The target is a bacterial protein of the RidA family. The site is a patch of helical surface and neighbouring loops, and the binder is a nanobody that reaches it through its loops CDR1, CDR2 and CDR3.

Target sequence: MPASPFPHIYNTDQAPKAIGPYSQAAAAGDLLFISGQLPIDPQTGEFASGGIEERSRQCLNNVTAIAQAAETDLSRAVKVNIYLTDMGNFERVNRVYAEYFAGEPPARLAIQVAGLPKNADIEIEAVISL

Starting nanobody: EVQLVESGGGLVEAGGSLRLSCVASGLAFFILSMAWFRQVPGQEREFVSHIYWNGADTYYADSVKGRFTISRDNAKNAMYLQMNELKPDDTAVYYCAAGFAYRRDPGSPSEYAFWGQGTQVTVSS

A model of the two together, with the target as the first chain:
């Protein structure tokens, strides 16, 4: 049987394609590392329209779609990092976030950064157990 | 806004069948896990059935196994519950529920972030 590559790489058309030197996700051992997700709709290639709530939802939908390509999901999330350009948005982001992590939520970081790719106002990355 | 809307309830004689539908809007349906719960006035909500986001993994309460079938159609953003061999004890308000993947305890209402308003099913003897 052919050997599987290391690290194991995962891709899906249900999340934005990688457009640079990175993979949507890579796994080592029992952990899946999902690249930071910008609020880009994979069908249009544009940021989700509306407010920070819609963009937060798009980031989390993208993370979820990538996890599902690896046959796992957010119920197995270990760590989630949220990057914002304006912490004034945190309460609104947190309300959307809570919809995705019912029950026992994963460890989390939320911080304000000086800037994000493509002038996004939010980016979310996750580490998920396989 | 996220909405779940149930339909298909009604009055049916014991032994009969009904098909419930739940249509979702405002969410990426294909990533959702979905469930049916039911409630009789004065009692807590009771788990009926669950279907995972992959469409293949399903789970049923013992009281409905073999009689009820859960399914989903991602193209229509809909989940269904086919209820056969209905009994008076199946009389309840049926609720559609949704969340973002709940493998740990699909039978717990607290695992679901979104709920419909319910549809009445009445089974006469």
């Amino acid at each position: 049987m052919p050997a599987s590559p290391f690290p194991h790489i995962y891709n899906t058309d249900q999340a934005p394609k990688a457009i640079g030197p990175y993979s949507q996700a890579a796994a080592a051992g029992d952990l899946l590392f999902i690249s930071g997700q910008l609020p880009i709709d994979p069908q249009t290639g544009e940021f989700a329209s509306g407010g920070i709530e819609e963009r937060s939802r798009q980031c989390l939908n993208n993370v979820t779609a990538i996890a599902q390509a690896a046959e796992t999901d957010l119920s197995r999330a270990v760590k989630v990092n949220i990057y914002l350009t304006d912490m004034g948005n945190f309460e609104r982001v947190n309300r959307v976030y809570a919809e995705y992590f019912a029950g026992e939520p994963p460890a989390r970081l939320a911080i304000q950064v000086a800037g994000l790719p493509k002038n996004a106002d939010i980016e979310i990355e996750a580490v998920i157990s396989l | 806004e996220v909405q779940l809307v149930e339909s298909g309830g009604g009055l049916v004689e014991a032994g009969g069948s009904l098909r419930l539908s739940c249509v979702a809007s405002g969410l990426a349906f294909f990533i959702l896990s979905m469930a049916w719960f039911r409630q009789v006035p004065g009692q807590e909500r009771e788990f009926v059935s669950h279907i995972y986001w992959n469409g293949a993994d399903t789970y049923y309460a013992d009281s409905v196994k073999g009689r009820f079938t859960i399914s989903r159609d991602n193209a229509k953003n809909a989940m269904y519950l086919q209820m056969n061999e209905l009994k008076p004890d199946d009389t309840a308000v049926y609720y559609c529920a949704a969340g973002f993947a709940y493998r740990r305890d699909p039978g717990s209402p607290s695992e679901y972030a979104f709920w419909g308003q319910g549809t009445q099913v009445t089974v006469s003897s």

All structures and outcomes here are computed predictions, and none has been confirmed by experiment. Residues are numbered sequentially along each chain, not by an antibody scheme.

At the start, the binder's I31 lies against target N61, T64 and Q68, and its F30 against target Q14. Binder W53 meets target Q68 and D73. In CDR3, F100, A113 and F114 gather at target E99, with F100 also touching target Y100.

## Step 1: positions 31 and 114

What happens when the binder takes I31->G in CDR1 and F114->L in CDR3? Predicted binding is far weaker, and no reliable pose emerges. Glycine removes the side chain that rests on target N61, T64 and Q68, while leucine replaces the ring against target E99. Either loss could matter, and the starting design remains the running best.

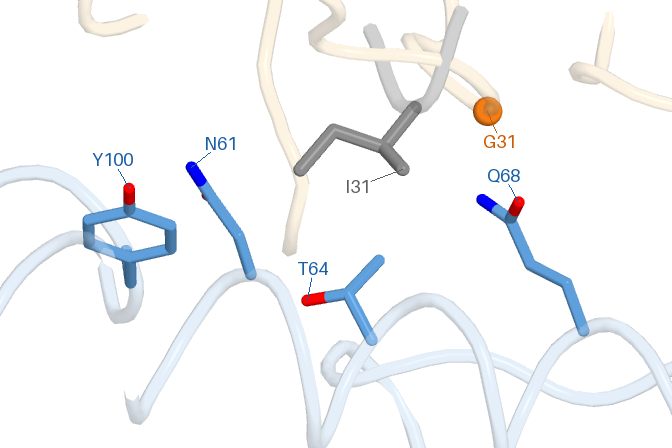
I31->G beside target N61, T64, Q68 and Y100, with the old side chain gray, the new one orange and target residues blue. Only one of the repeated predictions is pictured each time, with dashes for its possible hydrogen bonds; a bond that most other predictions lack is treated as absent in the text.

## Step 2: two lysines

How does the binder fare with F30->K in CDR1 and R104->K in CDR3? Computed binding holds about level. K104 forms a salt bridge with target E104, where the arginine has no stable contact. However, K30 only grazes target Q14 and Q68, giving up the ring's packing on Q14, and packing on target D73 and E99 is reduced. Gains and losses may cancel, and neither edit is kept.

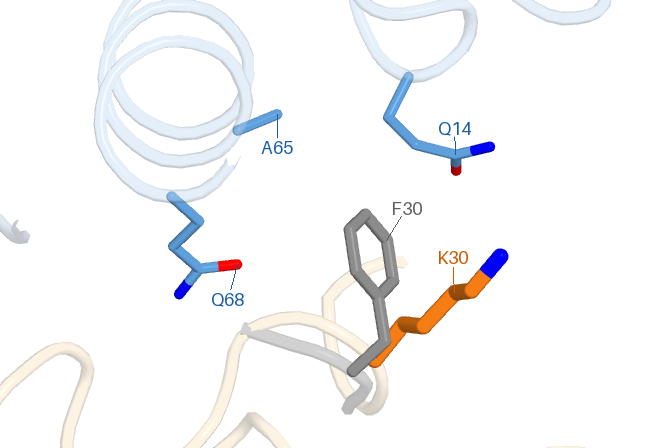
F30->K with target Q14, A65 and Q68.

## Step 3: along CDR3

What do A101->Y, R104->H and A113->R do together? The modelled interaction gets much weaker, and the binder cannot be placed with confidence. Binder A101 sits close to target D73 and S75, and A113 against target E99, so larger side chains may crowd the interface. No single edit can be blamed, and all are dropped.

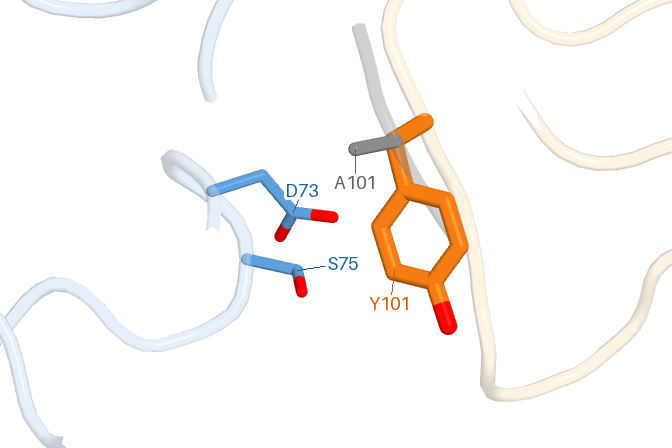
A101->Y with target D73 and S75.

## Step 4: positions 101 and 114

Which way do A101->V and F114->Q, both in CDR3, move the design? Computed binding goes down sharply, again without a dependable pose. Branched valine may fit poorly near target D73, or polar glutamine may be a poor substitute for the ring at target E99. The starting design stands.

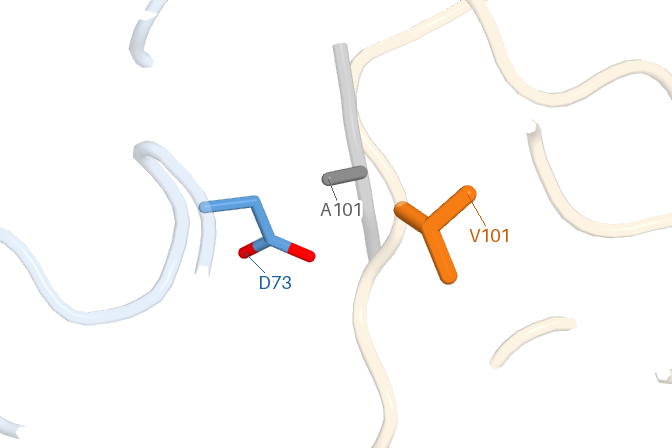
A101->V with target D73.

## Step 5: an isomer in CDR1

Does it matter if I31->L simply moves a methyl branch? Yes, predicted binding is stronger. Leucine keeps the packing on target N61 and T64 and the backbone hydrogen bond to Q68, but leans on A65 in place of Q68. Its shape probably suits this helix better, even though binder F100 loses its contact with target E99. L31 enters the running best.

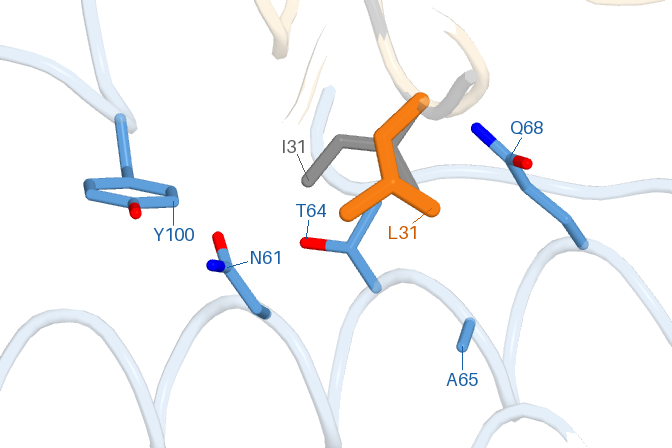
I31->L with target N61, T64, A65, Q68 and Y100.

## Step 6: smaller residues in CDR3

What follows from F100->V and R104->G? The modelled interaction gets far weaker. Valine still touches target Y100 and adds T64, but glycine removes the salt bridge that binder R104 makes with target E104 in the running best. Losing that charge pair, losing the ring or loosening the loop could each contribute. Both edits are discarded.

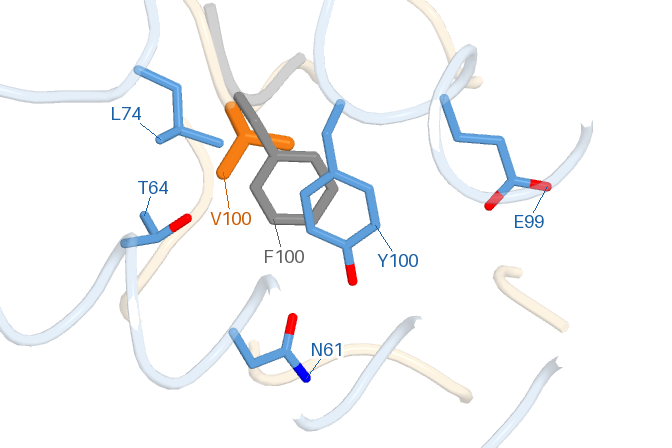
F100->V with target N61, T64, L74, E99 and Y100.

## Step 7: position 33

What does S33->H in CDR1 do by itself? Predicted binding is essentially unchanged. Serine has no lasting contact, and histidine only brushes target S75. Binder R103 gains packing on target S75 and hydrogen bonds to the backbone of S75 and A77, so the contacts do not explain the flat result. The edit is not kept.

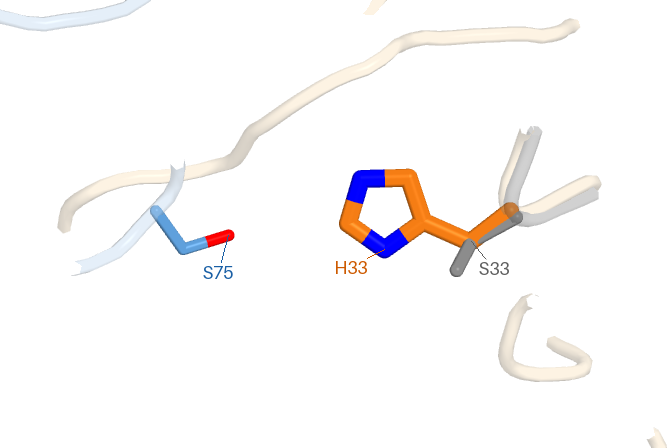
S33->H with target S75.

## Step 8: positions 31 and 104

How does the design respond to L31->N with R104->H? Computed binding goes down steeply, leaving no trustworthy pose. Asparagine puts a polar amide where leucine covers target N61, T64 and A65. Histidine, shorter than arginine and mostly uncharged, is unlikely to preserve the salt bridge to target E104. The running best stays as it is.

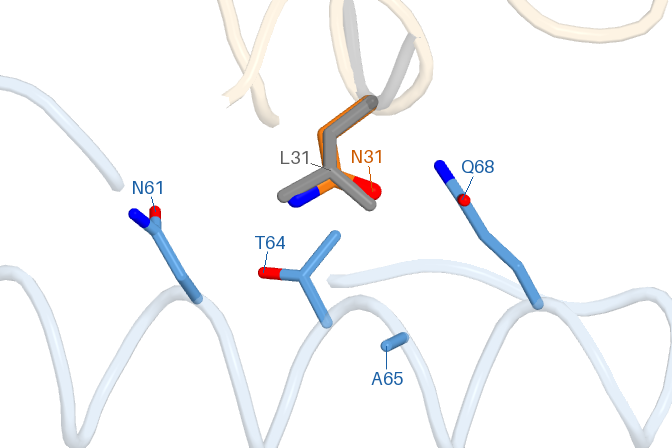
L31->N with target N61, T64, A65 and Q68.

## Step 9: redistributing bulk

What comes of A28->L and L31->A in CDR1, with S110->F in CDR3? Predicted binding is much weaker. L28 gains packing on target N61, while F110, like the serine, only skims target A102 and G103. A31 keeps the backbone hydrogen bond to target Q68 but loses its packing on the helix, a plausible cause that is not isolated here. None is carried forward.

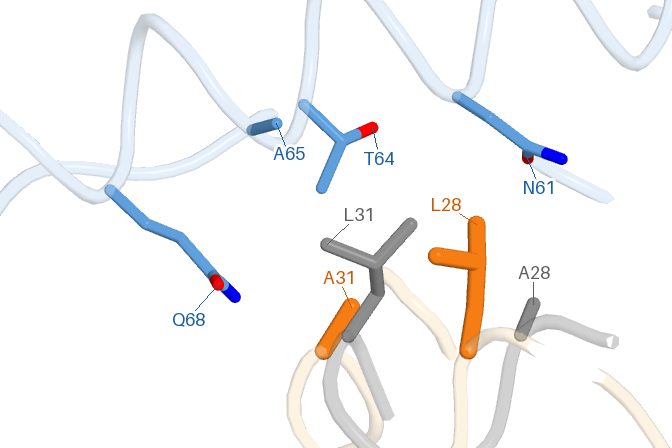
L31->A and A28->L with target N61, T64, A65 and Q68.

## Step 10: position 114

What about F114->L on its own? The modelled interaction gets weaker. Phenylalanine rests against target E99, whereas leucine hardly reaches it, which suggests that the broad ring covers the glutamate's side chain better. The drop is smaller than in step 1, hinting that I31->G also costs something there. F114 stays.

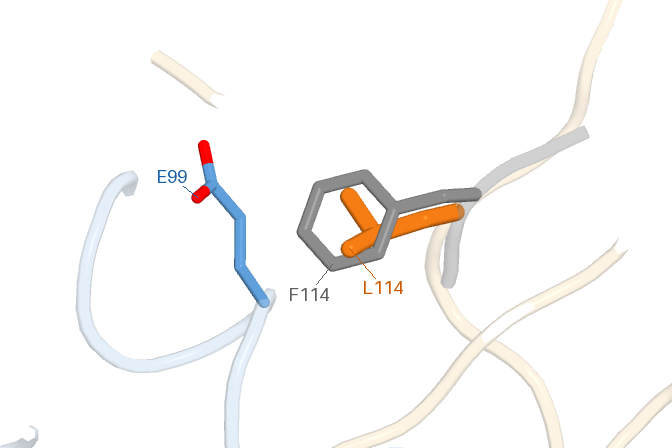
F114->L with target E99.

## Step 11: two aromatic positions

Where do Y52->A in CDR2 and F100->M in CDR3 lead? Computed binding goes down a long way. Alanine cannot make the tyrosine's hydrogen bond to target D73, although binder Y102 now settles against that residue. Methionine maintains contact with target Y100, but is more flexible than a ring. Either edit may be responsible, and neither is retained.

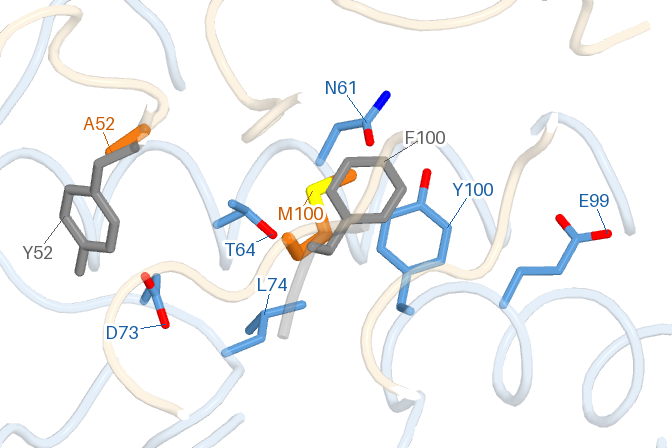
F100->M and Y52->A with target N61, T64, D73, L74, E99 and Y100.

## Step 12: position 30

Does F30->L in CDR1 make a difference? It does, and predicted binding is weaker. The ring lies against target Q14, while leucine makes only glancing contact with Q14 and Q68. Hydrophobic character alone seems insufficient to hold that contact, and the running best keeps F30.

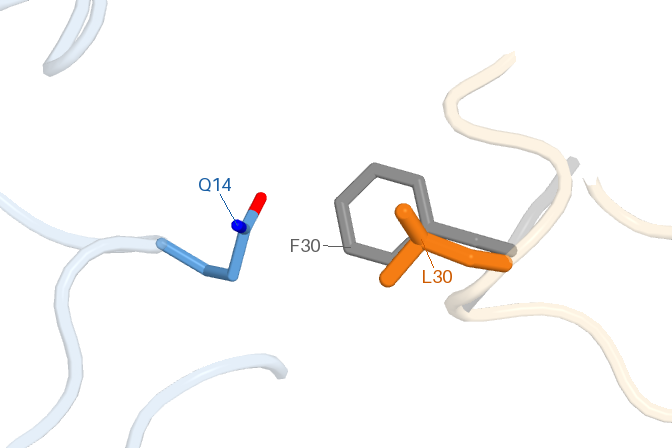
F30->L with target Q14.

## Step 13: positions 99 and 102

What is the effect of G99->A and Y102->V in CDR3? Computed binding goes up. The edited residues change little at the interface: binder position 99 still has no stable contact, and 102 still grazes target S75. Nearby, binder R103 gains hydrogen bonds to the backbone of target L74 and S75 and packs against S75, while binder W53 loses contact with target E71.

The pair may reshape the loop, though similar R103 contacts bring no gain in step 7. Both edits join the running best.

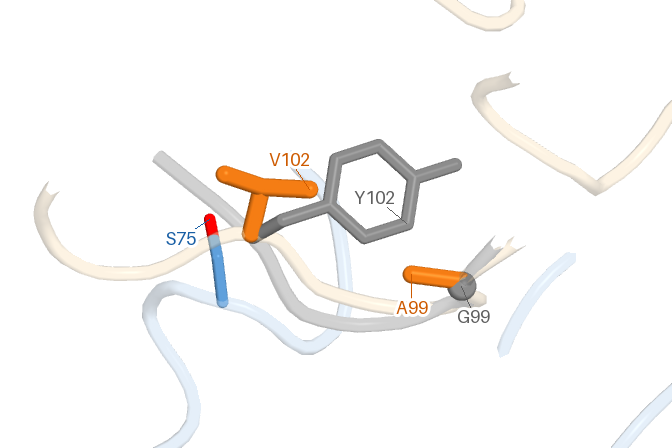
Y102->V and G99->A with target S75.

## Step 14: across CDR1 and CDR3

How do A28->I, S33->H and F100->Y act in combination? The modelled interaction gets far stronger. I28 packs against target N61, which alanine scarcely reaches, and H33 hydrogen bonds to target D73 and S75, where serine has no steady partner. The binder's new Y100 preserves the ring contact with the target's Y100.

Elsewhere, binder F30 gains a backbone hydrogen bond to target Q68, W53 returns to target E71, and A101 shifts from target S75 to target F101. Since S33->H alone is neutral in step 7, any benefit from it probably depends on its surroundings. All three edits are carried forward, with no way to divide the credit.

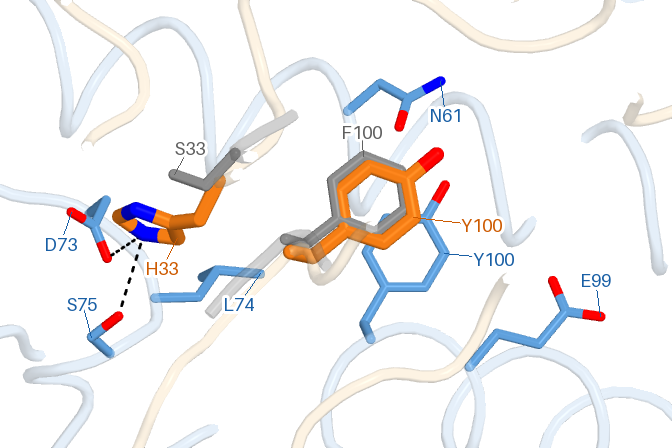
F100->Y and S33->H with target N61, D73, L74, S75, E99 and Y100.

## Step 15: an edit in each CDR

What results from F30->S, Y52->S and D105->P? Computed binding stays about the same. S30 gives up the packing on target Q14 and the bond to Q68, S52 loses the bond to target D73, and P105, like the aspartate, has no stable contact. Binder H33 and W53 also lose interactions, while A101 regains target S75. The contacts do not explain why so much loss is tolerated, and the edits are not adopted.

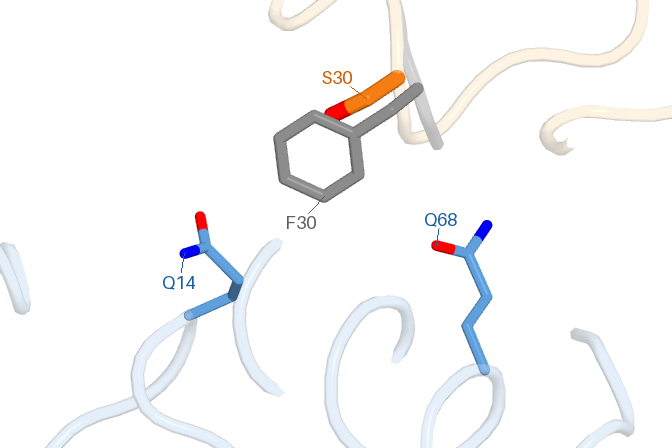
F30->S with target Q14 and Q68.

## What this target wants

The best design overall comes from step 14 and carries A28->I, I31->L, S33->H, G99->A, F100->Y and Y102->V. Its predicted binding is far stronger than that of the starting nanobody, and its interface is modelled with confidence.

Final nanobody: EVQLVESGGGLVEAGGSLRLSCVASGLIFFLLHMAWFRQVPGQEREFVSHIYWNGADTYYADSVKGRFTISRDNAKNAMYLQMNELKPDDTAVYYCAAAYAVRRDPGSPSEYAFWGQGTQVTVSS

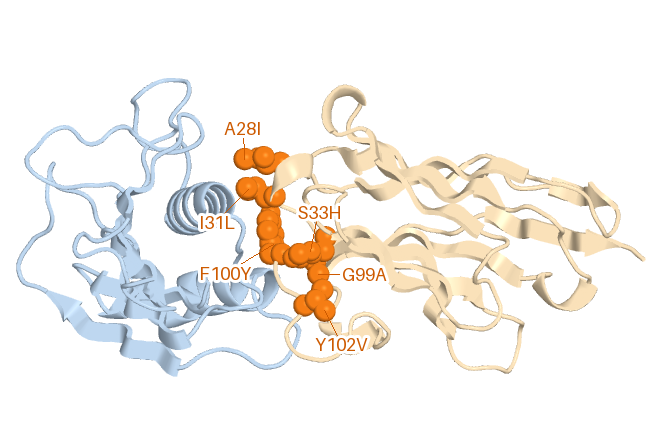
The final complex, with the target pale blue, the binder pale orange and side chains that differ from the start as orange spheres.

The predictions favor aliphatic side chains against the target helix bearing N61, T64 and A65. Leucine at binder position 31 has the clearest support, and isoleucine at 28 accompanies it in the best design. Along the target loop from D73 to A77 they favor hydrogen bonding partners, supplied by binder H33, Y52, W53 and R103. Binder R104 provides a positive charge opposite target E104, while aromatic rings at binder positions 100 and 114 suit target Y100 and E99 respectively.

They disfavor leucine in place of binder F30 or F114, although serines at 30 and 52 are tolerated in one combination. Other warnings rest only on combined edits and are less certain: avoid tiny or polar residues at binder position 31, anything bulkier than alanine at 101, loss of the ring at 100, and loss of the positive charge at 104.